Our target was the IIA component of a lactose/cellobiose-specific phosphotransferase system, part of the sugar uptake machinery of Bacillota. The site lay on its helices, and the binder was an 81-residue minibinder.

Here is the target: MEGMEEISFKIIAAVGEAKSLIMSAIGLANEKRFAEAKEQLAEAKEKFVVAHNAHFEMIQKEASGEQVELGLLLVHAEDQLMTTSLLHDMAGKMVEMYEKMYELHDEKGA

And the starting design: SFLKDDLKEYVEKLEGMSPEEIKKADEETASDLQDIVDEAEGAGEEDSEMFRLVKSALRVAKKGKLTAKQLKYVLRDFVNS

Folding the sequences together gives this model.
Amino acid sequence: MEGMEEISFKIIAAVGEAKSLIMSAIGLANEKRFAEAKEQLAEAKEKFVVAHNAHFEMIQKEASGEQVELGLLLVHAEDQLMTTSLLHDMAGKMVEMYEKMYELHDEKGA
Amino acid sequence: SFLKDDLKEYVEKLEGMSPEEIKKADEETASDLQDIVDEAEGAGEEDSEMFRLVKSALRVAKKGKLTAKQLKYVLRDFVNS
């Protein structure tokens, strides 16, 4: 079982990578690159699986009686996981909005 | 602070790397972090939360459990806040 520092860094890194992919996806949708945007959102979702698995390892270590040595690091990891998960959901809606917006624009001005 | 500026520079270096370069940098993460820790100690910055973060990252890197790509994302989050 990995130490709490390793688990916390796994969460923070996976979430940070997901955030980067999410922001890129929004930019791609703004450029009409919808398939690429959706692929990046899917890749970001895979990073959340990594973060959730690492979070589960942390819960198992606490249940076994191991002390949490990096309280501020862990709090930061949890805050980033939650806020980025919301960002991912919102980015999905933004990609859909760009798709509909350009679809309507193309129909009107064709 | 001196440490925050050092970390910003390090993050910029990592962000400038290609996928192949950052993979090679995995071998250097522990050494790079040790240098940063040594410089921060020489500057008297051992009491900062950022120093504790770098020390924590160094411990994980020495175990071979922290990639340069992971370190980039971790540090970027803290140096830009």

On the target, F9, I12, A13 and L73 formed a hydrophobic patch, bordered by E5, E6, K10, E17 and H76. The binder faced it with its third and fourth helices. Every structure here was computed, and every binding outcome is a prediction from those models, not a measurement.

The first candidate combined Y73K and V74D in the binder's fourth helix. Y73 had rested against the target's A13, G16 and E17, and V74 against its F9 and I12. Modelled with the target, this was seemingly a far weaker binder, so the start remained our working design. No reliable pose emerged, but placing two charges against a largely nonpolar surface was probably costly.

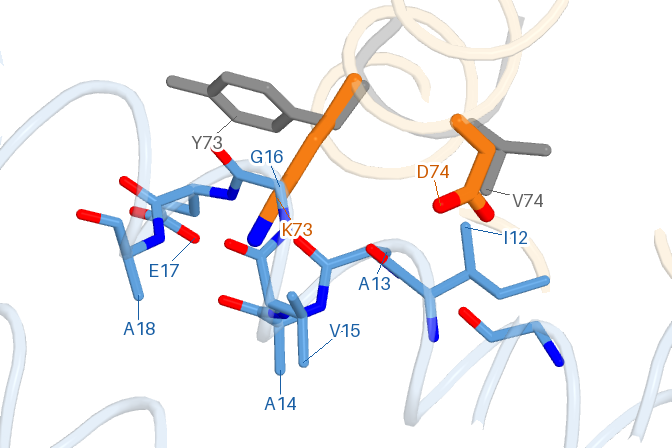
Y73K and V74D laid onto the earlier pose near target F9, I12, A13 and E17, with old side chains gray, new ones orange and target residues blue. Throughout, dashed lines are the polar contacts of just the one model drawn; the description keeps to bonds found in a majority of the models.

Next came S56Y and V74W. The third-helix serine had hydrogen-bonded to target E5 and, like the valine, touched target F9. Judged against the working design, the pair diminished predicted binding and was dropped. The binder could not be placed with confidence; perhaps the two rings lacked room.

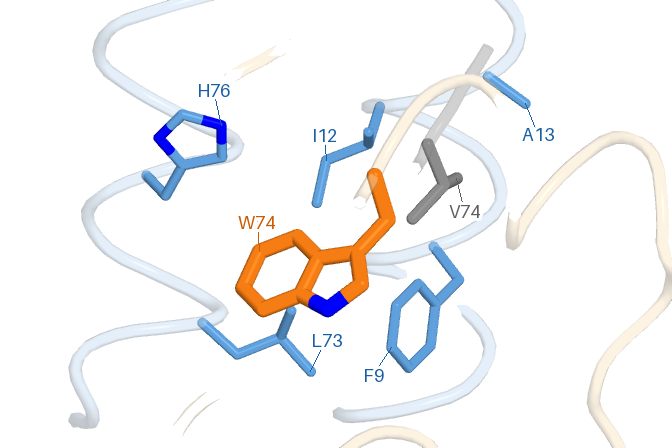
V74W beside target F9, I12, A13 and L73.

Y73N and D77A replaced the tyrosine lying along target A13, G16 and E17, and a fourth-helix aspartate hydrogen-bonded to target H76. This variant was predicted to bind far less strongly and was set aside. Its pose was uncertain, though both shorter side chains plausibly gave up useful contact.

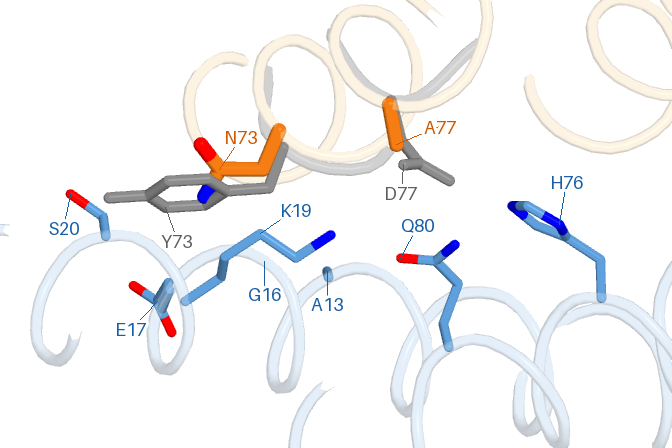
Y73N and D77A with target A13, G16, E17 and H76.

V60K changed a third-helix valine that sat against target E6 and F9. So here's the deal: predicted binding was worse, and valine stayed. There was no dependable pose to inspect, but the nearby glutamates apparently did not make lysine a good substitute beside an aromatic ring.

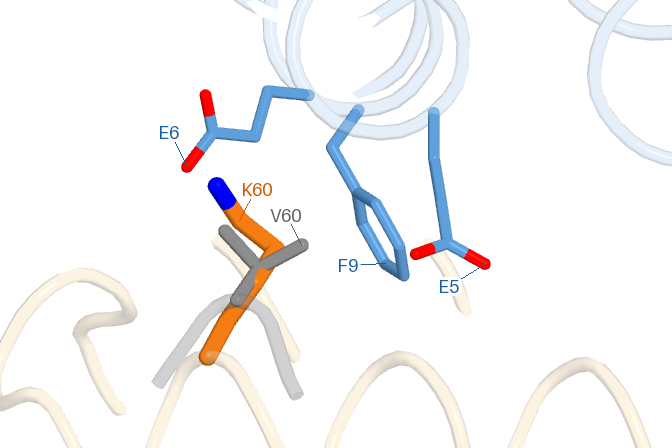
V60K near target E5, E6 and F9.

Q70E put a charge on a fourth-helix residue that touched target A13. In the modelled complex it was seemingly a stronger binder, and it became the working design. E70 still touched A13, binder D77 picked up target I12, and binder K69 came near the like-charged target K47. Those mixed changes don't clearly explain the gain.

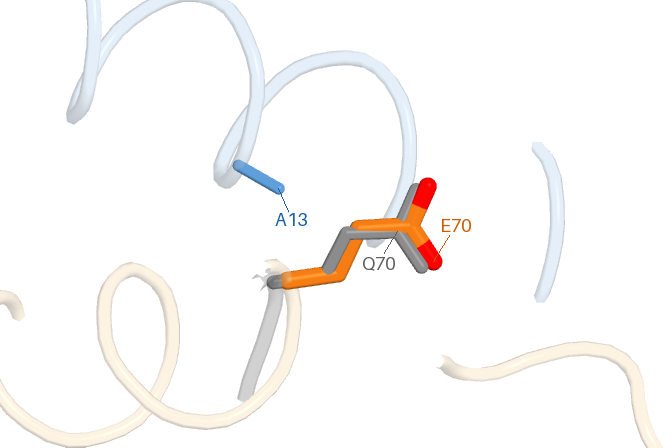
Q70E next to target A13.

Then we had E27A and F78I. E27, in the second helix, had no lasting target contact, while F78, in the fourth, lay against target I12, L73 and H76. Compared with the working design, the pair improved predicted binding, and both were kept. Neither new residue held a steady contact, and binder V74 lost target I12. The contacts offer no explanation, and neither mutation can take the credit alone.

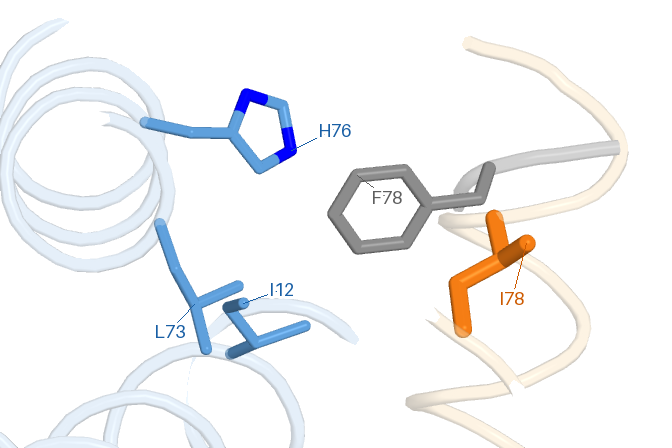
F78I with target I12, L73 and H76.

S56F and V74Y replaced the serine bonded to target E5 and the valine now resting on target F9 and A13. The variant was expected to bind far less strongly and was discarded. F56 reached target E5 and L73, and Y74 reached F9, I12 and L73. But the serine's hydrogen bond vanished, as did one from binder R76 to the backbone of target G16, and binder A57 left target F9. The added bulk probably unseated its neighbours.

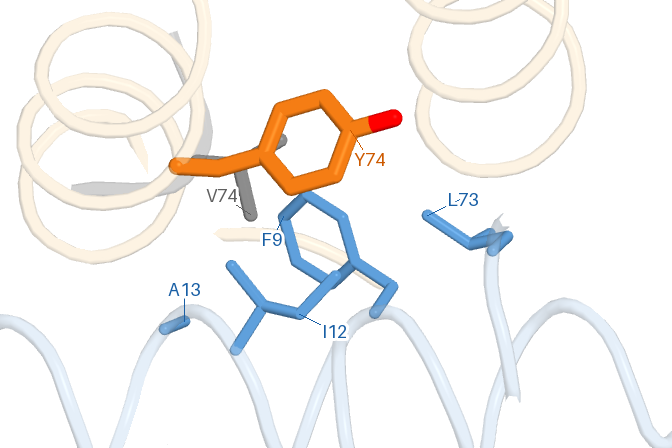
V74Y among target F9, I12, A13 and L73.

L53W and K63E both lay in the third helix. L53 only grazed target F9 and L73, and K63 had no regular partner on the target. Here, predicted binding was better, and both mutations joined the working design. W53 settled against target L73 and H76, binder K65 gained a salt bridge to target E6, and binder S81 a hydrogen bond to target H76. Tryptophan plausibly filled space that leucine couldn't, although K63E may have contributed.

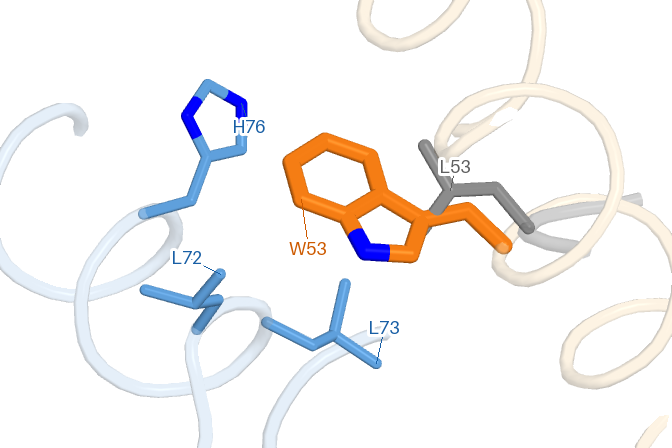
L53W beside target L72, L73 and H76.

V74L added a single carbon to the side chain facing target F9 and A13. Modelled in complex, it looked like a far weaker binder, so valine stayed. Leucine touched target F9 and I12, but binder L66 lost target F9 and binder V60 lost target E5. Even a small change of shape here seemed to disturb the surrounding fit.

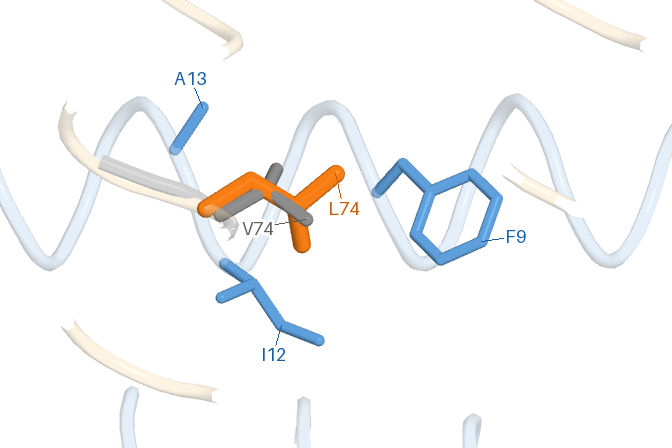
V74L against target F9, I12 and A13.

W53V and E70Y removed the tryptophan covering target L73 and H76, and the glutamate that by now formed a salt bridge with target K10. Against the working design, they greatly diminished predicted binding and were dropped. No trustworthy pose resulted. Losing the ring, the charge pair, or both could have been responsible.

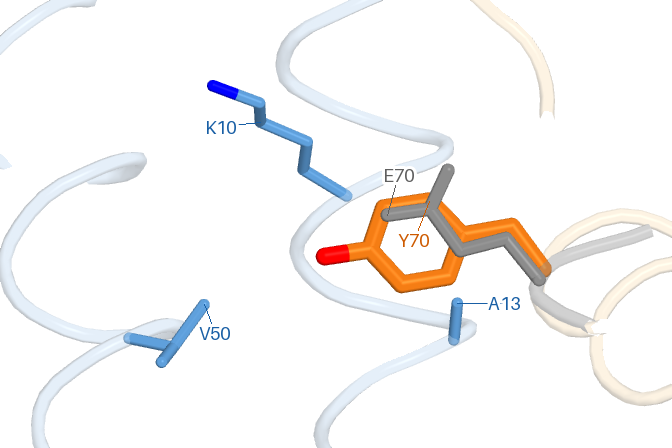
E70Y near target K10, A13 and V50.

D77L replaced the aspartate that touched target I12 and hydrogen-bonded to target H76. By prediction, this candidate bound far less strongly, and it wasn't kept. Leucine met target I12 and Q80 but left H76, while binder R76 lost its hydrogen bonds to target G16 and S20. Nonpolar contact apparently couldn't replace that polar anchoring.

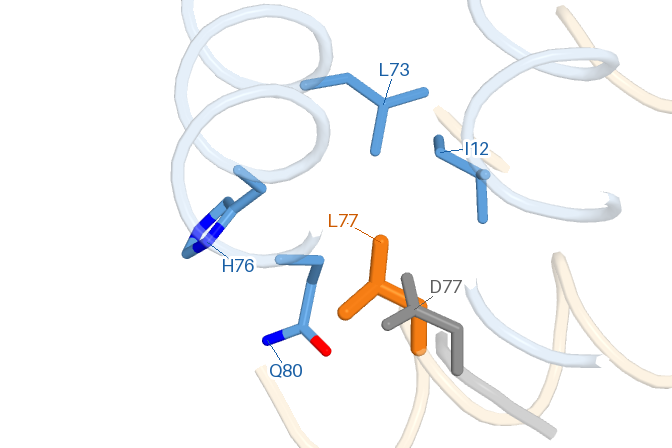
D77L with target I12, H76 and Q80.

V74L returned alongside R76L, changing both the valine on target F9 and A13 and the fourth-helix arginine bonded to target G16 and S20. The upshot was far worse predicted binding, and the working design stood. L74 again touched target F9 and I12, while L76 found no stable partner. Since V74L had fared badly alone, the cost of losing the arginine remained unclear.

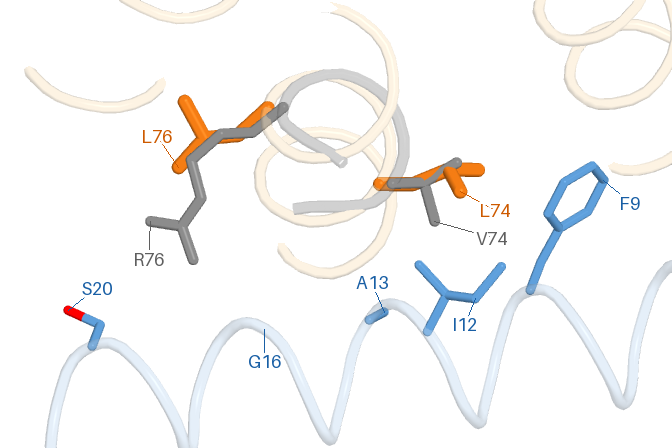
V74L and R76L with target F9, I12, G16 and S20.

Y73T and V74A shrank two neighbours that together covered target F9, A13, G16 and E17. The modelled variant was seemingly a much weaker binder and was set aside. T73 kept target A13 and G16 but lost E17, A74 kept only F9, and binder R76 lost its hydrogen bonds. Together, the smaller residues probably left this surface underfilled.

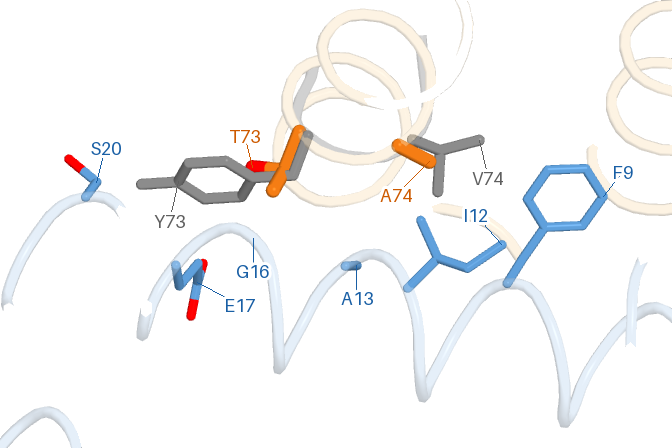
Y73T and V74A facing target F9, A13, G16 and E17.

E70Q restored the original glutamine, in place of the glutamate touching target K10 and A13. Judged against the working design, it made essentially no difference to predicted binding, so E70 stayed. Glutamine kept A13 and lost the K10 salt bridge, while binder W53 gained target L72. The bridge therefore seemed dispensable, and glutamate's earlier advantage may have depended on the surrounding sequence.

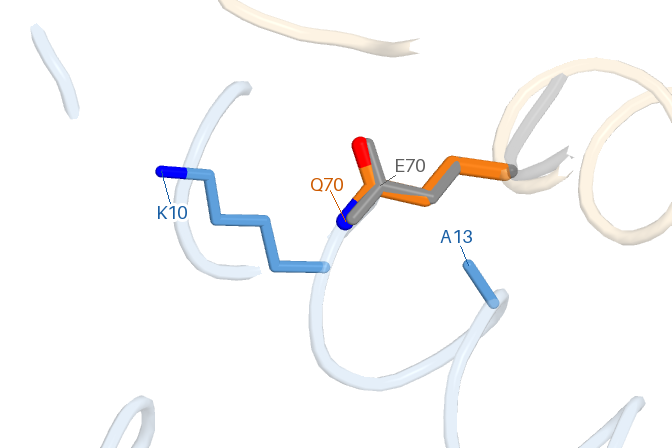
E70Q beside target K10 and A13.

V74H put histidine where valine met target F9 and A13. This candidate was predicted to bind far less strongly and was discarded. It gave no convincing pose; a larger, polar ring probably suited that snug hydrophobic spot poorly.

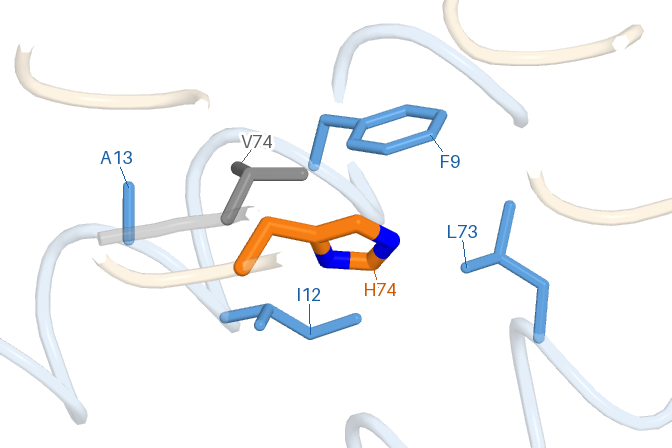
V74H among target F9, I12, A13 and L73.

K8E and W53G changed a first-helix lysine without steady target contact and the tryptophan on target L73 and H76. So how did that go? Predicted binding was worse, and neither was kept. G53 merely brushed target F9, and binder R76 and S81 lost their hydrogen bonds to the target. The missing ring was the likelier cause, though it wasn't tested alone.

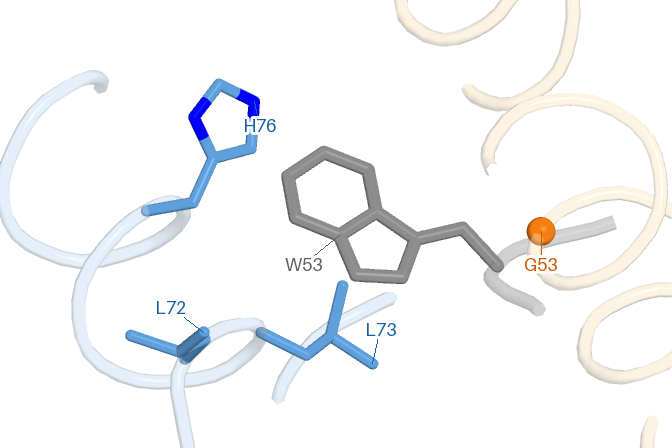
W53G near target L72, L73 and H76.

The best design overall thus carried E27A, L53W, K63E, Q70E and F78I. It was predicted to bind far better than the start, with a confidently modelled interface.

Here is its sequence: SFLKDDLKEYVEKLEGMSPEEIKKADAETASDLQDIVDEAEGAGEEDSEMFRWVKSALRVAKEGKLTAKELKYVLRDIVNS

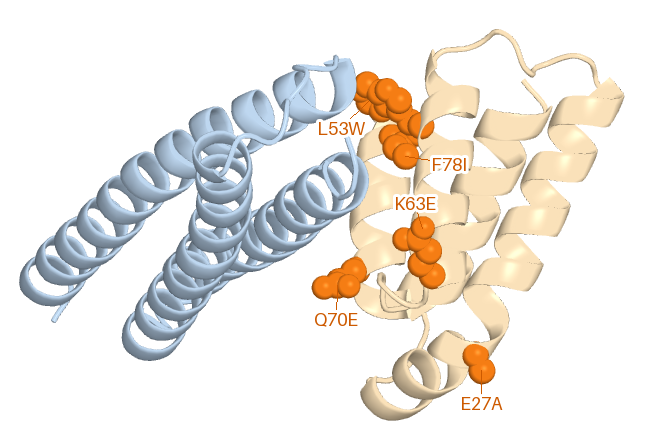
The final complex, with the target pale blue, the binder pale orange and side chains that differ from the start as orange spheres.

So what did this target want? At the centre, the predictions favored a compact valine at binder position 74, against target F9 and A13. Leucine and histidine each hurt alone, and every pair that altered it also lost ground. Around target F9, they favored keeping the binder's small S56 and nonpolar V60. Large aromatics suited binder position 53, over target L73 and H76, and position 73, along target A13, G16 and E17, although that evidence came from paired mutations.

At the rim, the predictions favored aspartate at binder position 77, hydrogen-bonded to target H76. The best model also paired binder R59, K65 and K69 with target E5, E6 and E17, and binder R76 with target G16 and S20, while position 70 accepted glutamate or glutamine. The things to avoid, by these predictions, were extra bulk or charge against target F9, trimming the rings at binder positions 53 and 73, and trading the rim's hydrogen bonds for hydrophobic contact.